Designing a minibinder against a universal stress protein

The target is a universal stress protein from Desulfocurvibacter africanus.

Target sequence: MKILAAIDQSTYAEKVLAKAIDLAKREEVELTILSVVEPNFADAAEIGAQQVIFEQFRKNAENLVNQAQQKAKNQGVAAKTLVLEGTSVASRIVQHAEQHGVDLIIMGHKGRSAIERFLVGSVASRVVAYAPCSVLVVR

Starting binder: MSLKEELKKNFSYLPDFRVYEKDGGKILIVRYRLKDNTFDPELFQRMMKVVNENGEYVFNSLAVEVEKSGDKSSKYVYIELERRQ

Co-folded model of the target and the binder:
């Protein structure tokens, strides 16, 4: 079973990871921990500064998935890490799931009431709508 | 009126709709089939308004599962609600 755990810098990353680890302990699971970085393109006037800021965001995402991988390893779960870039986080998650035969996507829900989260058109709503596989959205 | 009864009253028109208890009523599951395999965020919002106004349960997780039968697939929503206490 291939599980894709999509995390970001939000408070939900720990809940997503905890659920993925729990499932991987109970089943034969190939776990990938994914974070998607949105390129932020401003005017070309400061291309060098733009590149530095983007590399910081990518480095932060790499640290995030590596820390998550270590937490999984400490609990006896091997995981792959992946950082992708895309102008639409949901589209990159769905595309990866399609291309690699992912069976389950696990992702977070923003920490307030469920009504407020779904009112703002979260990444989760778009992944649920377009994913070719089962999706678990955790609170 | 119990949340289970309220959900049936407002949402039993949904395809393959079920609401059922687990763990002696500590967990309430709402299940329905997606029309055209399309998730409707406004419908989910209306359900959560009913849940929140009733107050017996709090939203825990949403699962959309793909069920395959031959060449066809259907998406089912499972909403897990946990009793407040």
């Amino acid at each position: 079973m291939k599980i894709l755990a999509a995390i970001d810098q939000s408070t939900y990353a720990e809940k997503v990871l905890a659920k993925a680890i729990d499932l991987a302990k109970r089943e034969e699971v190939e776990l990938t921990i994914l974070s998607v970085v949105e390129p932020n393109f401003a005017d070309a006037a400061e291309i060098g500064a733009q590149q530095v800021i983007f590399e910081q965001f990518r480095k932060n995402a790499e640290n995030l998935v590596n820390q998550a991988q270590q937490k999984a390893k400490n609990q006896g779960v091997a995981a792959k890490t992946l950082v992708l870039e895309g102008t639409s986080v949901a589209s990159r998650i769905v595309q990866h799931a399609e291309q690699h035969g992912v069976d389950l996507i696990i992702m977070g829900h923003k920490g307030r009431s469920a009504i407020e989260r779904f009112l703002v058109g979260s990444v989760a709503s778009r992944v649920v709508a377009y994913a070719p596989c089962s999706v678990l959205v955790v609170r | 009126m119990s949340l289970k009864e309220e959900l049936k009253k407002n949402f039993s028109y949904l395809p393959d709709f079920r609401v059922y208890e687990k763990d002696g009523g500590k967990i309430l599951i709402v299940r329905y089939r997606l029309k055209d395999n399309t998730f409707d965020p406004e419908l989910f919002q209306r359900m959560m308004k009913v849940v929140n106004e009733n107050g017996e349960y709090v939203f825990n997780s949403l699962a959309v599962e793909v069920e395959k039968s031959g060449d066809k697939s259907s998406k089912y929503v499972y909403i897990e609600l946990e009793r407040r206490q």

All structures and binding effects here come from computation, and none has been measured.

Trial 1. Predicted affinity for the F39G, K49Q, V66G variant goes down, and it cannot be placed reliably on the target. Binder loop residue Phe39 normally rests against target Val128, while Val66, on strand 3, touches target Cys133. Glycine removes both side chains and adds flexibility, a likelier cause than losing Lys49, which has no stable contact.

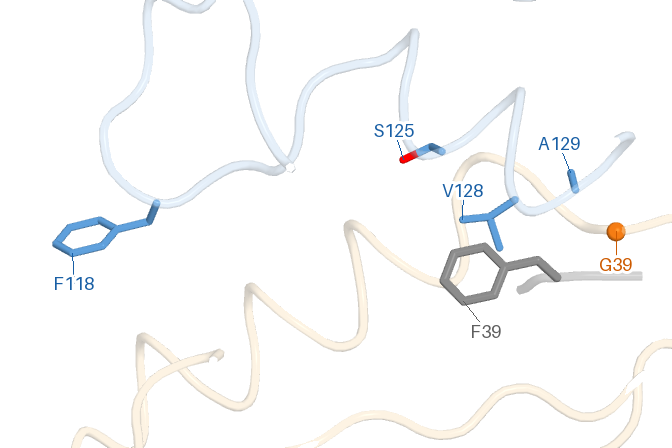
F39G near target Phe118, Ser125, Val128 and Ala129, with the old side chain gray, the new one orange and target residues blue. Here and below, any dashes link polar atoms that lie close in one sampled model; the discussion ignores those that don't recur across predictions.

Trial 2. A63L leaves the binder's predicted hold on the target much tighter. Ala63, in strand 3, only grazes target Val135 and Leu136, whereas leucine reaches far enough to pack against Leu136. Burying more nonpolar surface beside the paired binder and target strands probably explains the gain. This variant becomes the incumbent.

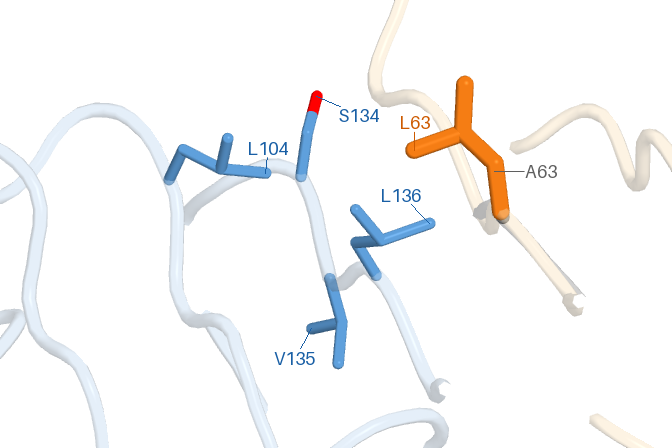
A63L beside target Leu104, Ser134, Val135 and Leu136.

Trial 3. Following K75V, modelled binding is reduced. From binder strand 4, Lys75 hydrogen-bonds to the backbone of target Val128, Ala129 and Ala131, where a helix ends and exposed carbonyls suit a positive amine. Valine is short, lacks a side-chain donor and loses touch with the target. A new contact between binder Gln45 and target Phe118 evidently does not compensate.

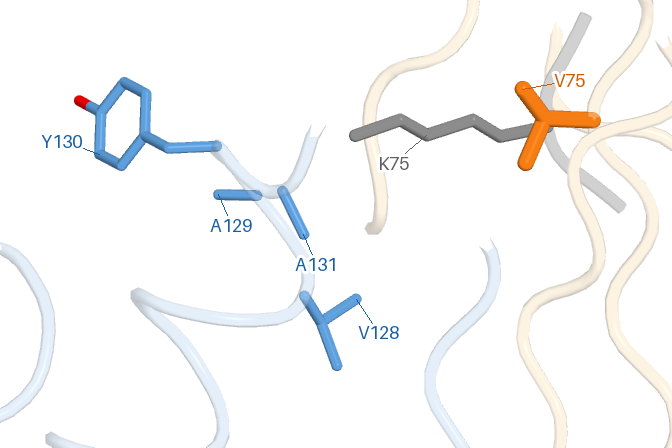
K75V with target Val128, Ala129, Tyr130 and Ala131.

Trial 4. Set against the incumbent, N37L, Q45K, V64W is predicted to bind far worse, with no dependable docking arrangement. Binder Val64 normally touches target Val128 and pairs backbones with Val135, so tryptophan may be too bulky there. However, binder Gln45 rests on target Leu119 and changes too, as does the noncontacting loop residue Asn37, so the blame cannot be assigned.

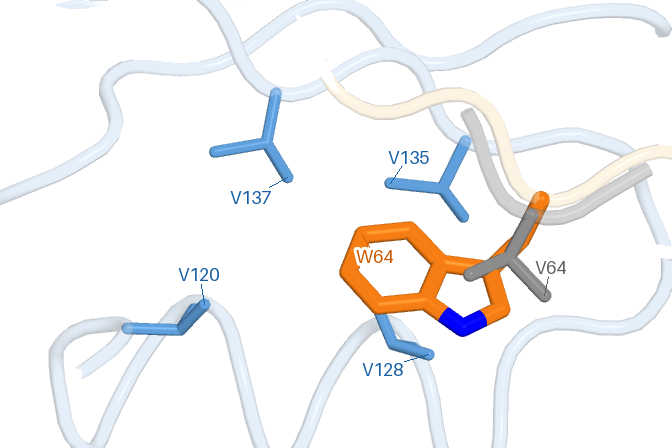
V64W among target Val120, Val128, Val135 and Val137.

Trial 5. N37R, M48A, L62H is expected to weaken binding greatly, and the complex again becomes uncertain. Binder Asn37 and Met48 have no consistent target contacts in the incumbent, but Leu62 both pairs backbones with target Val137 and packs against it. Polar histidine in that greasy spot is my suspect, although it is not tested alone.

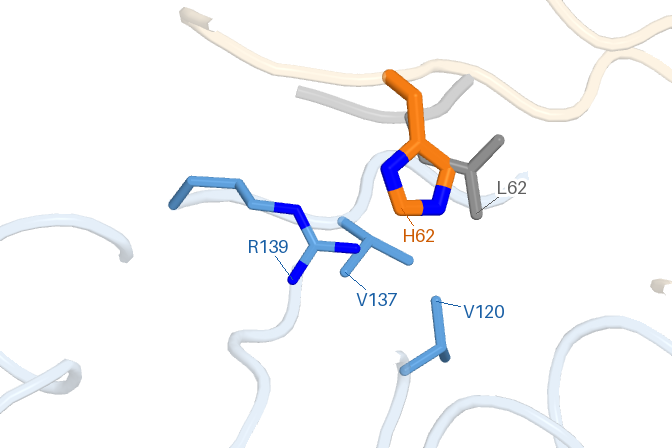
L62H near target Val120, Val137 and Arg139.

Trial 6. Predicted affinity for the L63K, V66I, K75M variant drops sharply. Lys63 still lies against target Leu136 but brings a charge to a nonpolar surface. Ile66 keeps touching target Cys133 while losing the backbone hydrogen bond to Ser134. Met75, like valine earlier, cannot bond to the target's helix end. Any of these could contribute.

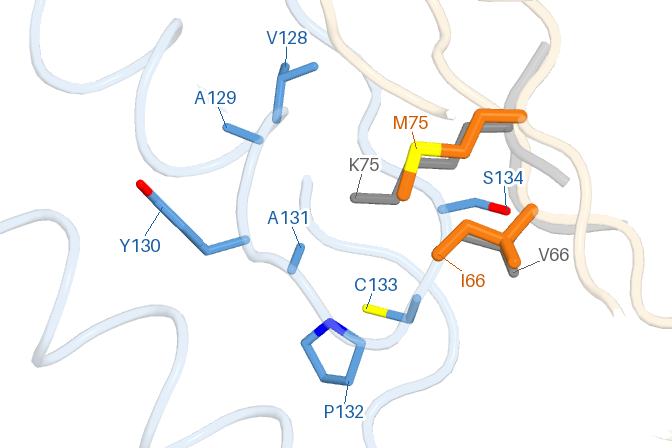
V66I and K75M alongside the target stretch from Val128 to Ser134.

Trial 7. N60V, L62Y, L63F leaves the modelled hold much looser than the incumbent's. All sit on binder strand 3. Val60 and Tyr62 preserve backbone pairing with target Arg139 and Val137, and Phe63 spreads over target Ser134, Val135 and Leu136. The contacts do not explain the drop, though crowding or a buried tyrosine hydroxyl is conceivable.

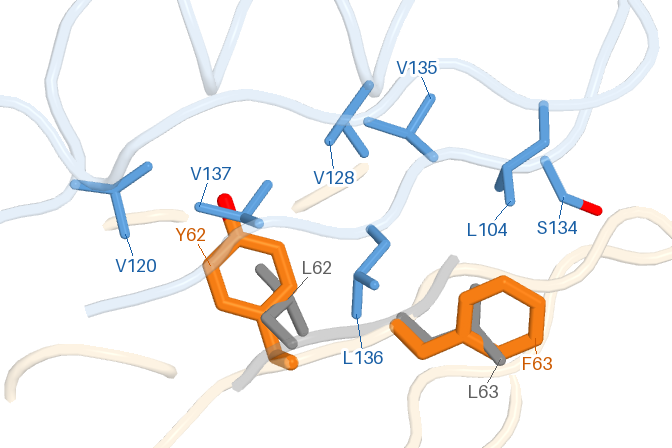
L62Y and L63F with target Leu104, Val120, Val128 and Ser134 through Val137.

Trial 8. Following Q45E, V66P, Y76F, predicted binding is essentially unaltered, so the incumbent stays. On binder helix 2, Glu45 rests on target Leu119 as the similarly sized glutamine does. Pro66 retains target Cys133 but, lacking a backbone NH, gives up the bond to Ser134, which thus looks dispensable here. Neither version of binder residue 76 steadily contacts the target.

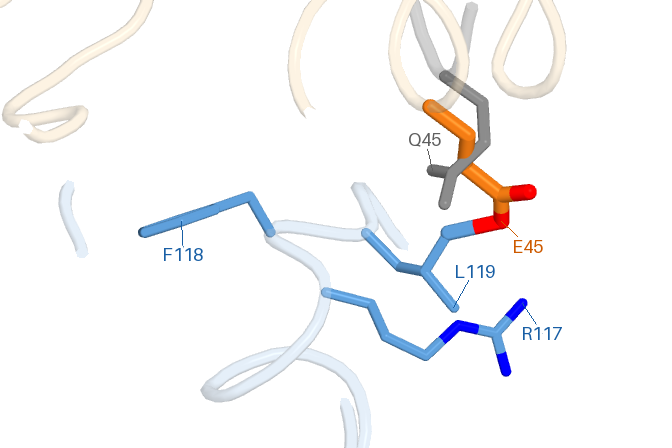
Q45E next to target Arg117, Phe118 and Leu119.

Trial 9. The F44L variant is judged about equivalent to the incumbent in predicted binding and is not kept. Phenylalanine and leucine both pack against target Val120 from binder helix 2. This contact appears to need nonpolar surface more than an aromatic ring.

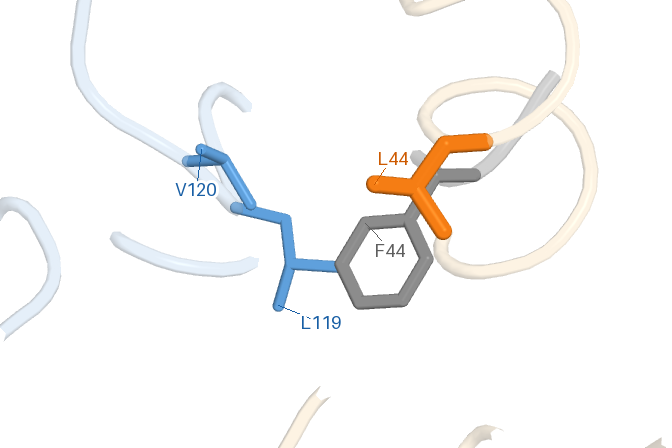
F44L facing target Leu119 and Val120.

Trial 10. L63K, now alone, is expected to weaken binding severely. Lysine's carbon chain still lies on target Leu136, and binder Pro41 and Gln45 even pick up target Phe118. The likely cost is keeping a charged amine from water beside a hydrophobic patch. This swap could by itself account for trial 6.

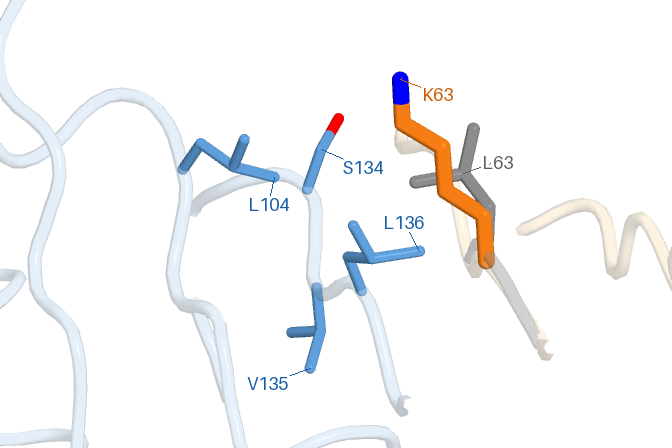
L63K beside target Leu104, Ser134, Val135 and Leu136.

Trial 11. Predicted affinity for the F44R variant falls steeply. Where phenylalanine sits against target Val120, arginine only brushes Phe118 and Val120, and a new contact between binder Phe59 and target His109 does not rescue it. Since leucine is tolerated, trading nonpolar packing for a charge is the probable problem.

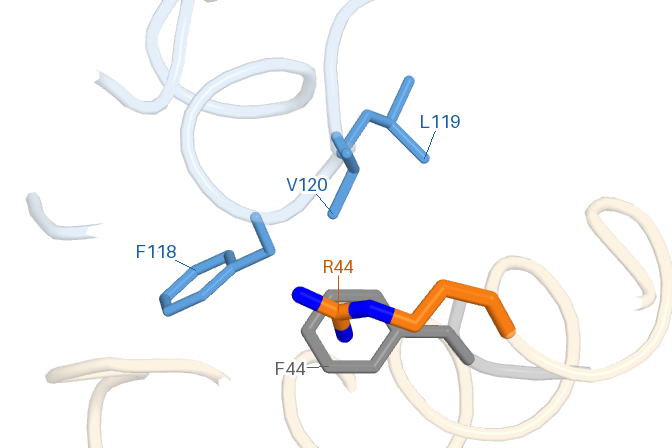
F44R with target Phe118, Leu119 and Val120.

Trial 12. L63M, V64Q, E65H leaves the computed hold far looser. Along binder strand 3, Met63 reaches target Leu104 as well as Leu136, Gln64 adds a hydrogen bond to the Cys133 backbone, and His65 bonds to Ser134, while binder Val66 loses its own Ser134 bond. Putting polar glutamine against target Val128 may outweigh the additions, but the swaps are not separated.

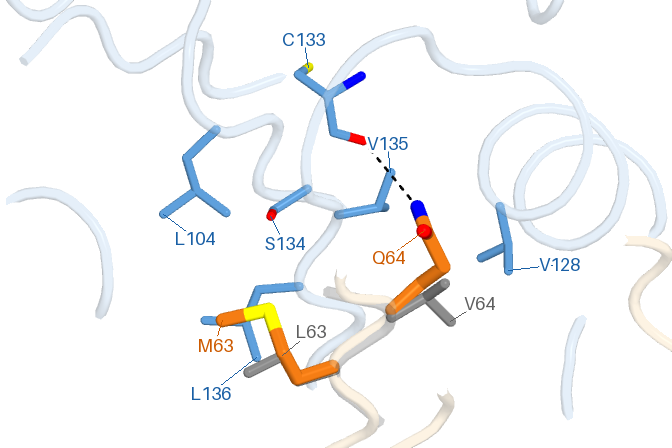
V64Q and L63M near target Leu104, Val128 and Cys133 through Leu136.

Trial 13. Following L63I, predicted binding is reduced. Isoleucine still packs on target Leu136, but binder Val66 loses its backbone bond to target Ser134. Trial 8 tolerates that loss, so I would look to shape: isoleucine branches nearer the backbone and may fit less snugly than leucine.

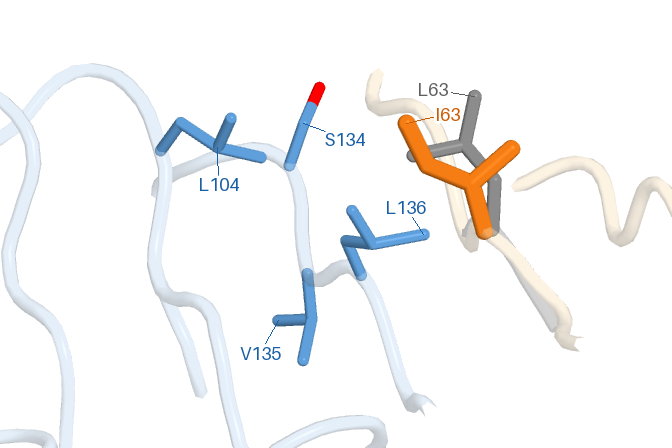
L63I beside target Leu104, Ser134, Val135 and Leu136.

Trial 14. Compared with the incumbent, F44Y, F59L, L62F is predicted to bind better, and it takes over. Tyr44 keeps target Val120 and adds a hydrogen bond to His109, presumably through its hydroxyl. Phe62 retains Val137 and extends to His109 and Val120, while Leu59 preserves the Arg139 contact. Binder Ser61 also gains target Val138. Fuller coverage around His109 and Val120 plausibly helps, though no single swap can claim the credit.

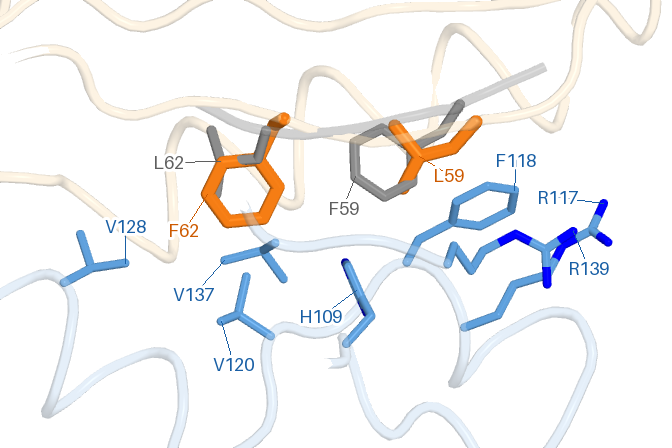
L62F and F59L with target residues including His109, Val120, Val137 and Arg139.

Trial 15. N52D, N60D, V66P is expected to weaken binding relative to the new incumbent. Asp52, on binder helix 2, forms a salt bridge with target Arg117, and Asp60 forms another with target Lys19, both keeping their earlier contacts. Pro66 again drops the Ser134 bond. The contacts give no clear explanation, although exposed salt bridges often barely repay the cost of shedding water.

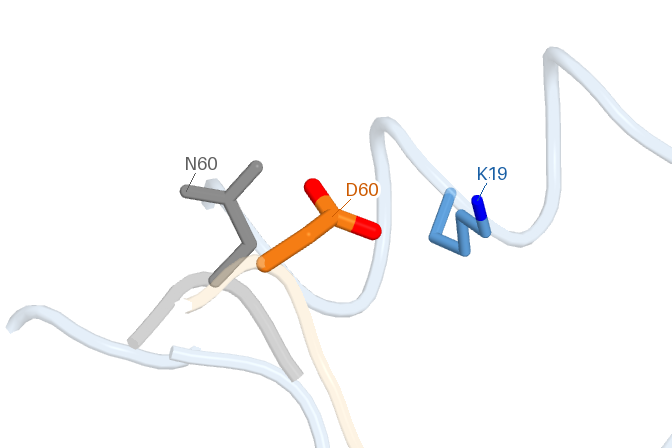
N60D and target Lys19.

Trial 16. Predicted affinity for the M48L variant goes down. In this incumbent, Met48 on binder helix 2 lies against target Phe118. Leucine does too, and binder Tyr44 gains packing on target His109, so no lost contact accounts for the result. Perhaps flexible, unbranched methionine follows the ring better.

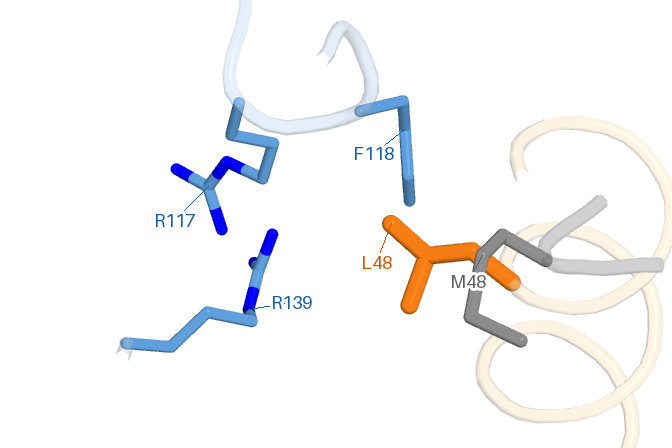
M48L near target Arg117, Phe118 and Arg139.

Trial 17. Q45F, M48F, F62V leaves the predicted hold much looser. Phe45 keeps target Leu119, and Phe48 touches Phe118 and Arg139. Val62 maintains backbone pairing but gives up packing on target His109, Val120 and Val137. Binder Phe39, Asn52 and Ser61 also lose contacts. A hollow left at position 62 is a reasonable explanation, though the new rings may also disturb the fit.

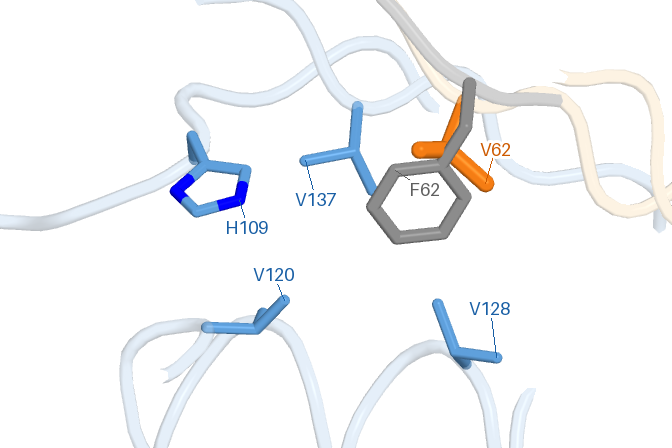
F62V among target His109, Val120, Val128 and Val137.

The best design overall is the trial 14 variant, carrying A63L, F44Y, F59L and L62F. It is predicted to bind far better than the start, with a confidently modelled interface.

Final binder: MSLKEELKKNFSYLPDFRVYEKDGGKILIVRYRLKDNTFDPELYQRMMKVVNENGEYVLNSFLVEVEKSGDKSSKYVYIELERRQ

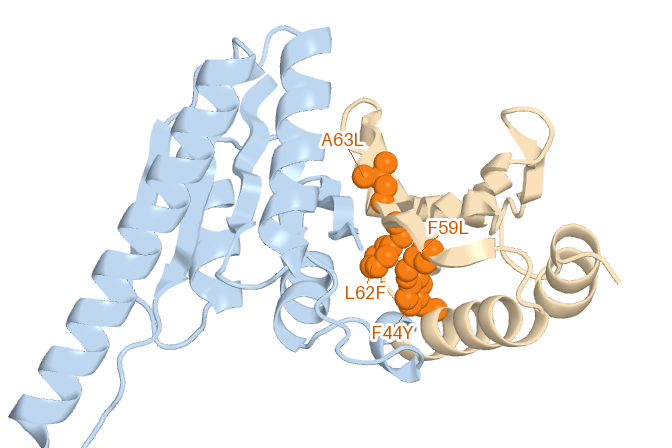
The final complex, with the target pale blue, the binder pale orange and side chains that differ from the start as orange spheres.

The predictions favor a binder strand that pairs with the target's, through binder residues 60, 62 and 64 opposite target Arg139, Val137 and Val135, with well-fitted nonpolar side chains alongside. Leucine at binder position 63, against target Leu136, has the clearest support, beating alanine, isoleucine and lysine in single swaps. Phe62 and Val64 are the favored neighbors, although that evidence comes from combined swaps.

Around this strand, the models prefer a hydrophobic side chain at binder position 44 against target Val120, with tyrosine also reaching His109, and methionine over leucine at 48 against target Phe118. Keep binder Lys75 for the target's helix end, and probably Phe39 for Val120 and Val128. Binder positions 45 and 66 look more forgiving.

The predictions argue against positive charges at binder positions 44 and 63, and more tentatively against a small or polar residue at 62 or a bulky or polar one at 64. Extra salt bridges and hydrogen bonds are no guarantee of better predicted binding when the fit elsewhere changes with them.